Target, DNA-directed RNA polymerase subunit alpha from Bacteria (possibly a single domain of it): MDEEAIRIRKLLRMTVDELELSVRSHNCLMAANIKTIGDLVRRDEQEMLKFRNFGRKSLSELSKILEEKGIHFGMDVDSYLRKGDD

Starting binder, a nanobody, with residues numbered sequentially along the chain: QVQLQESGGGLVQPGGSLRLSCAASGRTFGIVDMSWFRQAPGKEREFVAVARRIGGRTFYADSVQGRFTVSRDDAKNTVYLQMNSLKPEDTAVYYCAIIIRYSSGLHRRYWGQGTQVTVSA

Computed backbone of the complex, before any changes:
């Protein structure tokens, strides 16, 4: 596993609190029981838009932050978090 | 190997327009995101825009929303940035970036070398 993959694995294990989201976006994620960044990005954008009070503004906020970190919605999180890689 | 080549930068007056292009070549299967970032002198590189493969969604930094349009031509592995109503604060080196998803399920981001955009009277 290369350095970028190790960096992403660590990022995916962090809580969504690390994203410093607006209060509205943070509350939407908590209500959806999305705790970690991995939980967040394993979902695609269409799934996210179905959550209560999660709209296109929240999607845009999150998509910017994720792209800055080199990640995005719809990732194969399990490939980063494999049991044997611990 | 993946290589990214930006073009279309230059000098333009305030209120003017420029269109940036970035072509990806080499091992380009699995491109997911095609995006633009910029870096002004003495500042950190910042997100400008992204075009997602799935759903055709685009997202923009607040500072360029409504003035810039990102688009992609997947047949040519090329991303574009149409920049309208340019302002002196848009002056920066503009970088193309892509994210490729490999069959392993892992992703890797690649960067271009940048193209200068200068907005000056």

Structures and binding changes alike were computed, and no measurement has confirmed the direction of any change.

The first mutant was R109->Y, in CDR3. In the parent, the R109 side chain hydrogen-bonded to the backbone of the target's E67. The mutation was predicted to diminish binding greatly, and the model no longer settled on a clear placement for the nanobody. A likely reason is that tyrosine lacks arginine's positive charge, which suits a neighborhood containing the target's E67 and E68. The starting design remained the parent.

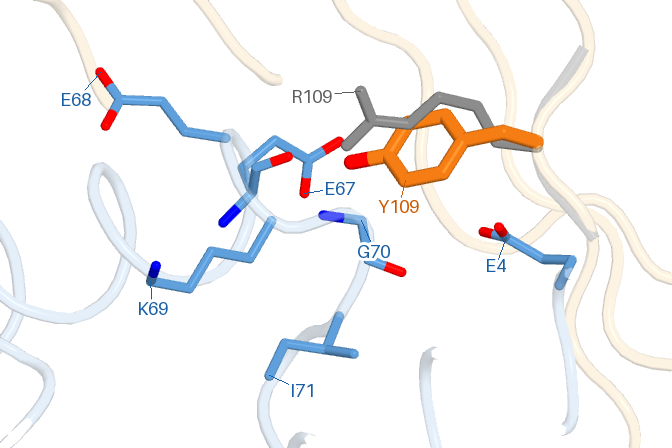
R109->Y laid onto the earlier design's pose, with the old side chain in gray, the new one in orange and target residues including E67 and E68 in blue. In every panel, a dashed line is a polar contact in that particular model; the text goes by what most predictions agree on, which may be fewer bonds.

Next came R52->I, in CDR2. R52 formed a salt bridge with the target's E45, packed against and hydrogen-bonded to H72, and hydrogen-bonded to the backbone of F73. With isoleucine, the modelled interaction became far weaker and again had no reliable pose. Isoleucine has no charge to pair with E45 and cannot form side-chain hydrogen bonds, which probably accounts for much of the loss. The parent was unchanged.

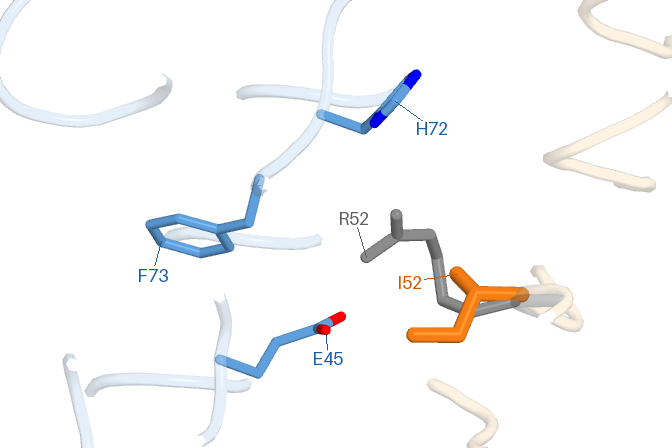
R52->I laid onto the earlier design's pose, near target residues E45, H72 and F73.

R57->F was also in CDR2, where R57 lay against the target's E45. This mutant was predicted to boost binding, and it became the new parent. F57 kept contact with E45 and added Q46, L49 and L59, all on target helices, while I99 elsewhere in the binder lost its contact with G70. The broad aromatic ring probably gains by covering the target's two leucines.

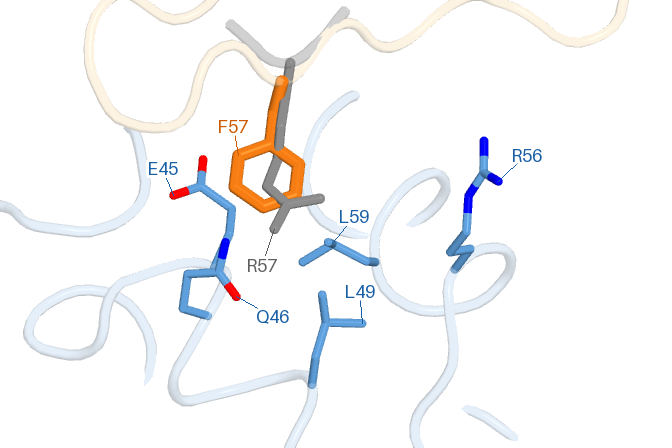
R57->F beside target residues E45, Q46, L49, R56 and L59.

The following mutant combined F59->S in CDR2 + L106->D in CDR3. F59 packed against the target's E45, L59, S60 and S63, and L106 against S79 and Y80. Together the mutations made the modelled interaction much weaker, with no dependable pose. Both replaced a greasy side chain with a polar one, so lost hydrophobic contact is a plausible cause, but the pair cannot be separated. F59 and L106 stayed.

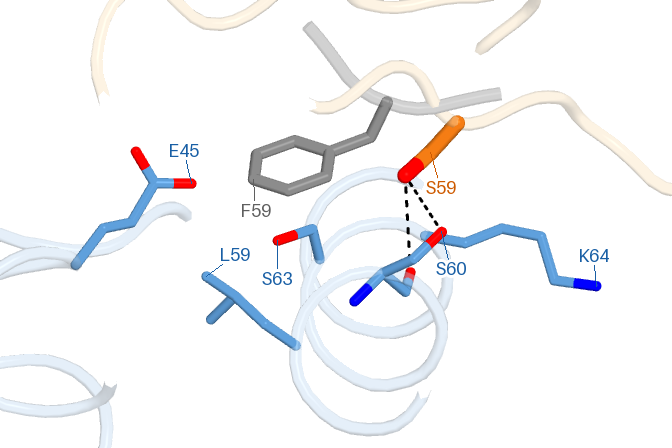
F59->S near target residues E45, L59, S60, S63 and K64.

S35->Q + F57->T paired a CDR1 mutation with one in CDR2. S35 packed against and hydrogen-bonded to the target's E67, while F57 covered E45, Q46, L49 and L59. Binding was predicted to fall sharply, and the model found no convincing arrangement. Threonine is too small to replace phenylalanine's coverage, and glutamine is bulkier than serine; either change could have contributed. The parent kept S35 and F57.

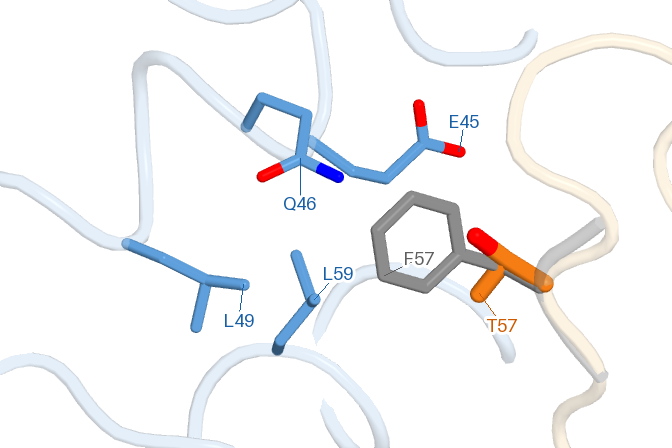
F57->T laid onto the earlier design's pose, near target residues E45, Q46, L49 and L59.

In CDR3, R101->Y replaced an arginine that formed a salt bridge with the target's D76. The mutant's modelled interaction was weaker, so R101 remained. Y101 did find contacts, packing against H72 and hydrogen-bonding to the backbone of D76, but V32 lost its own packing on H72. The missing positive charge opposite D76 may explain the decline.

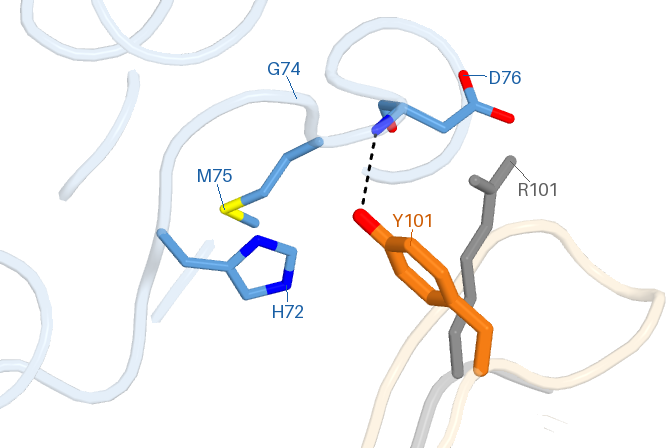
R101->Y near target residues H72, G74, M75 and D76.

V50->E put an acid in CDR2, where V50 had packed against the target's E67. The mutation was predicted to diminish binding severely, leaving no trustworthy pose. Two negative charges would probably repel each other here, whereas valine is neutral. V50 was retained.

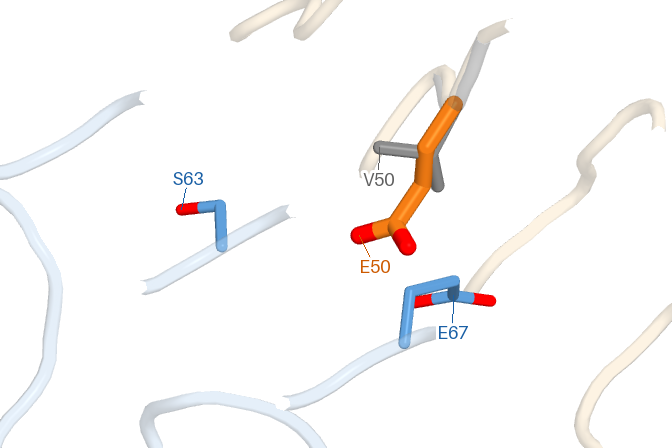
V50->E laid onto the earlier design's pose, near target residues S63 and E67.

Another pair followed, F57->L + R109->S. F57 packed against the target's E45, Q46, L49 and L59, and the R109 side chain hydrogen-bonded to the backbone of E67. The double mutant came out far weaker in the model, without a settled pose. Leucine is still hydrophobic but lacks the aromatic ring, and serine is short and uncharged; which loss mattered more is unknown. Neither mutation was carried forward.

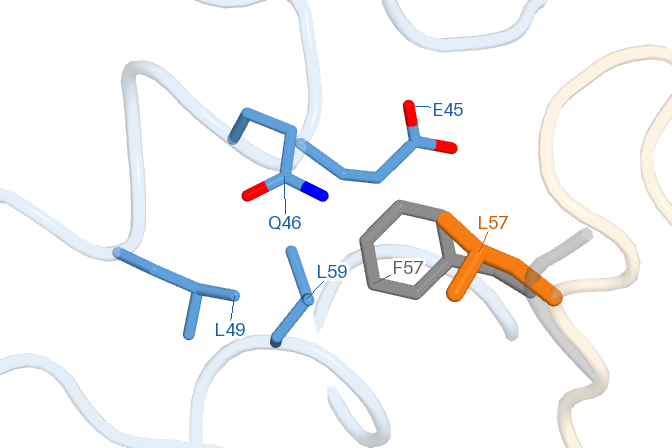
F57->L laid onto the earlier design's pose, near target residues E45, Q46, L49 and L59.

R52->Q returned to the CDR2 arginine that paired with the target's E45 and also contacted H72 and the backbone of F73. Predicted binding dropped steeply, and the pose was lost. Glutamine can still hydrogen-bond, so the missing positive charge opposite E45 is the likelier problem. The parent held on to R52.

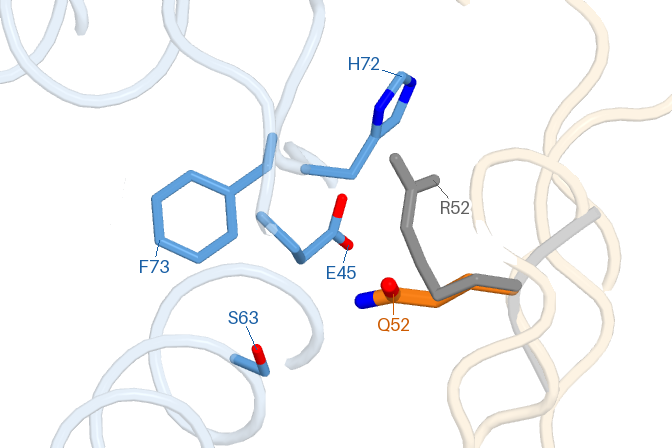
R52->Q laid onto the earlier design's pose, near target residues E45, S63, H72 and F73.

D33->N + R101->K changed CDR1 and CDR3 together. D33 sat close to the target's E67, negative charge facing negative charge, and R101 formed the salt bridge with D76. The double mutant was predicted to boost binding and became the new parent. N33 hydrogen-bonded to E67 and packed against H72, while K101 made only marginal contact with D76. Removing the like-charge clash at E67 probably helped, although this trial alone cannot divide the credit.

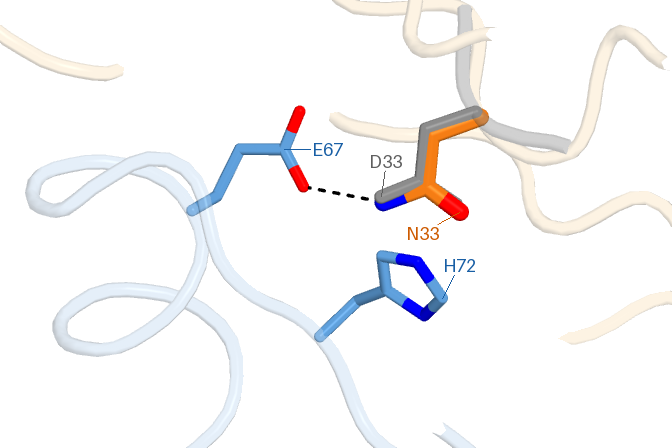
D33->N beside target residues E67 and H72.

F57->I + L106->V trimmed two hydrophobic side chains. F57 covered the target's E45, Q46, L49 and L59; L106 packed against S79 and Y80. The modelled interaction weakened greatly. I57 kept only E45 and V106 only Y80, while R52 lost its packing on H72 and H107 its packing on I8. Less hydrophobic surface is a reasonable explanation, but the two mutations remain entangled. The parent stood.

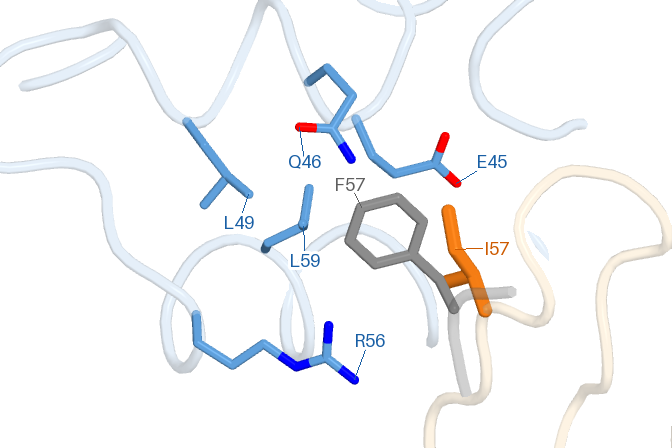
F57->I near target residues E45, Q46, L49, R56 and L59.

R52->E + F59->P affected two CDR2 positions. R52 formed the salt bridge with the target's E45 and reached H72 and F73, while F59 packed against L59, S60 and S63. The combination was predicted to be far worse for binding, with no stable placement. Glutamate would set a negative charge against E45, and proline offers much less surface than phenylalanine, so both may have hurt. R52 and F59 were kept.

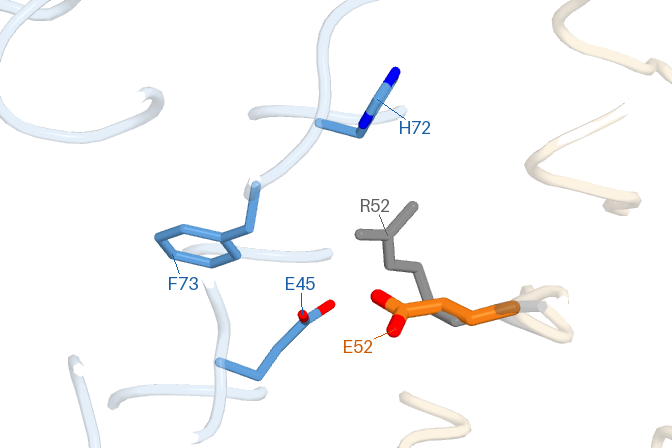
R52->E laid onto the earlier design's pose, near target residues E45, H72 and F73.

H107->W was in CDR3. H107 packed against the target's I8 and M75, its side chain hydrogen-bonded to H72 and to the backbone of G70, and its own backbone bonded to Y80. In the model, the tryptophan mutant bound much more weakly, and H107 stayed. W107 packed against H72 and M75 and kept the backbone bond to Y80, but the side-chain hydrogen bonds vanished, and V32 and R52 no longer packed on H72. Tryptophan's bulk may fit poorly here.

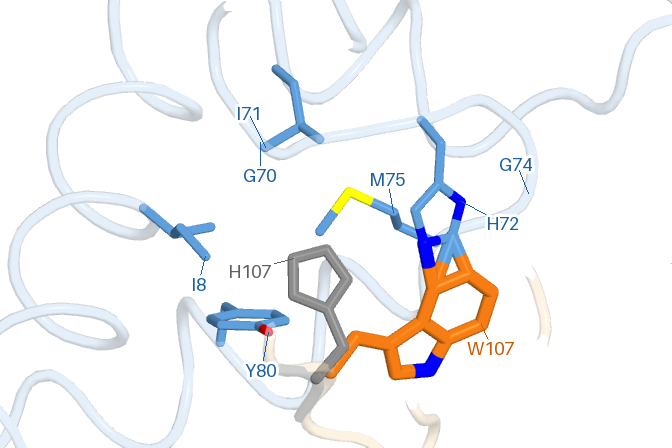
H107->W near target residues I8, G70, H72, M75 and Y80.

K101->R reversed one of the mutations the parent carried. K101 had only marginal contact with the target's D76. Predicted binding was essentially unchanged, so K101 stayed. R101 hydrogen-bonded to the backbone of G74, with no evident benefit; both side chains are positively charged, which may be what counts. Because this mutant differs from the parent before D33->N + R101->K only by N33, it also suggests that N33 brought most of that pair's gain.

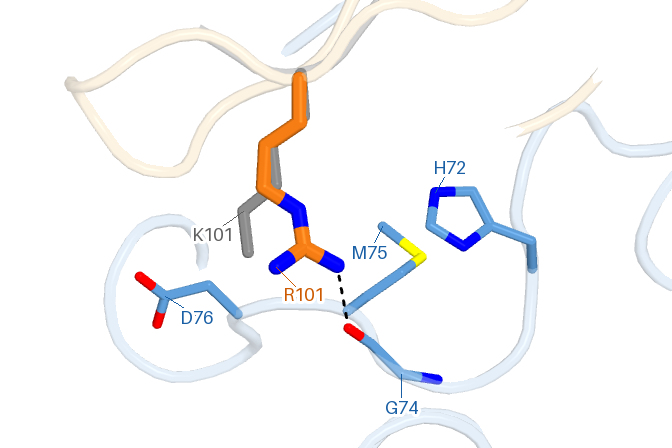
K101->R near target residues H72, G74, M75 and D76.

N33->I tested CDR1 with a greasy side chain. N33 hydrogen-bonded to the target's E67 and packed against H72. The mutation was predicted to diminish binding heavily, leaving the parent in place. I33 still packed against H72 but lost the bond to E67, and V32, S35 and R52 lost contacts too. A hydrophobic side chain probably cannot satisfy the charged E67.

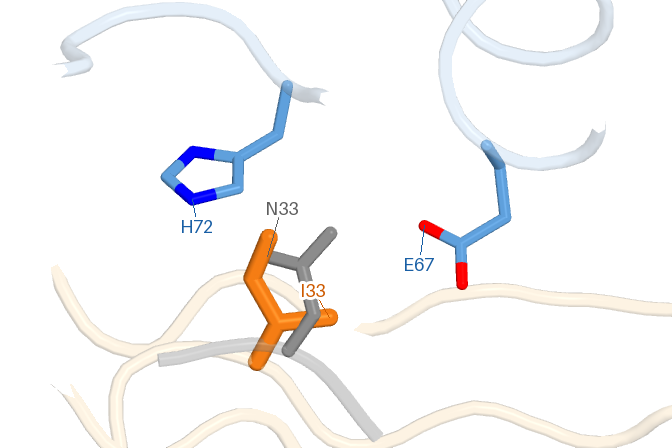
N33->I beside target residues E67 and H72.

N33->A removed most of the same side chain, with its E67 hydrogen bond and H72 packing at stake. Here too the modelled interaction was far weaker, and N33 remained. A33 had no lasting contact with the target. R109 gained a salt bridge with E67, yet that did not compensate. Alanine's lack of a polar group is the likely weakness.

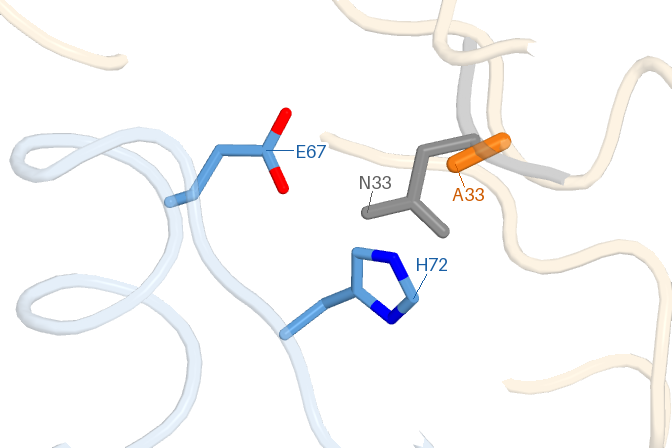
N33->A beside target residues E67 and H72.

F57->S changed the CDR2 phenylalanine alone, which packed against the target's E45, Q46, L49 and L59. Predicted binding fell by a large margin, and F57 was retained. S57 made no steady contact with the target. Serine is probably too small and polar to cover this patch.

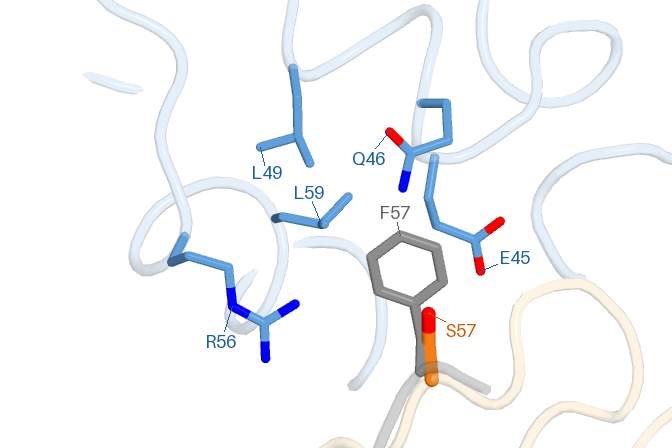
F57->S near target residues E45, Q46, L49, R56 and L59.

H107->S returned to CDR3, where H107 touched the target's I8 and M75 and hydrogen-bonded to H72, the G70 backbone and, through its own backbone, Y80. The mutant was predicted to bind more strongly and became the new parent. S107 kept the bonds to H72 and Y80 but lost the rest. N33 now packed against E67 and K101 hydrogen-bonded to the G74 backbone, while R52 let go of H72. Serine's small, polar side chain may suit this spot, though the contacts do not fully explain the gain.

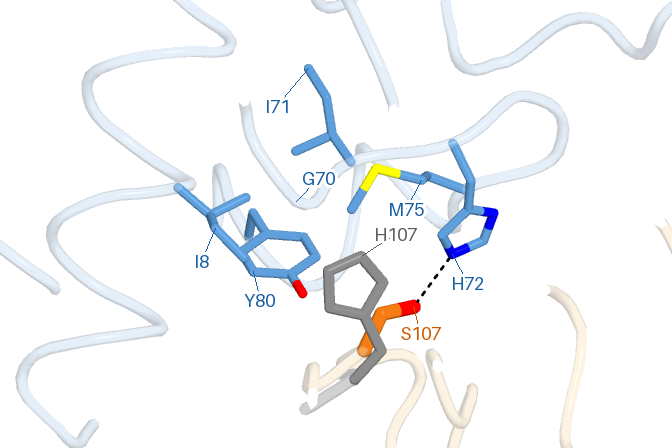
H107->S near target residues I8, G70, H72, M75 and Y80.

R52->Y replaced the arginine that still formed a salt bridge with the target's E45, packed against F73 and hydrogen-bonded to its backbone. The modelled interaction was weaker, so R52 stayed. Y52 packed against E45, H72 and F73 and kept the F73 backbone bond, but N33 and S35 lost packing on E67, and F57 lost L59. The absent charge opposite E45 is again the simplest explanation.

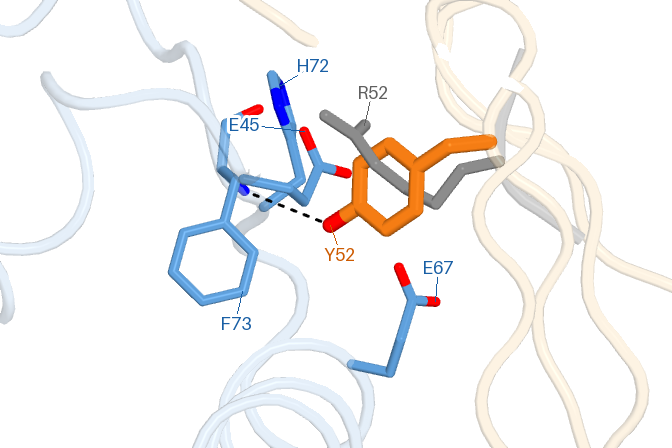
R52->Y near target residues E45, E67, H72 and F73.

The overall best was therefore the H107->S mutant, which carries R57->F, D33->N, R101->K and H107->S, and is predicted to bind far more strongly than the start: QVQLQESGGGLVQPGGSLRLSCAASGRTFGIVNMSWFRQAPGKEREFVAVARRIGGFTFYADSVQGRFTVSRDDAKNTVYLQMNSLKPEDTAVYYCAIIIKYSSGLSRRYWGQGTQVTVSA

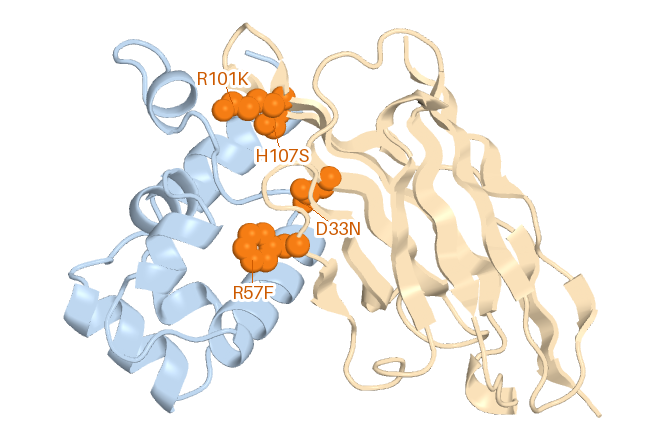
The whole final complex, with the target in pale blue, the binder in pale orange and the side chains that differ from the start as orange spheres.

For this target, the predictions favor a binder that meets acidic residues with the right partner and covers the nearby greasy surface. Position 52 wants arginine opposite E45; every replacement tried was worse, although glutamate was tested only alongside another mutation. Position 33 wants a neutral side chain that can hydrogen-bond to E67, as asparagine does, and neither an acid nor a purely hydrophobic residue. Position 50 should stay free of negative charge, also because of E67.

Position 57 wants a large aromatic side chain over E45, Q46, L49 and L59. Serine alone failed there, and threonine, leucine and isoleucine fared badly in pairs. F59 and L106 appear to supply useful hydrophobic contact, but they were changed only in combinations. The same caution applies to S35, which touches E67.

In CDR3, R109 looks valuable near E67 and E68, position 101 favors a positive charge near D76, and position 107 favors small, polar serine over histidine, with bulky tryptophan best avoided. Overall, the things to avoid are acids facing E45 or E67, lost positive charge at 52, and small side chains at 57.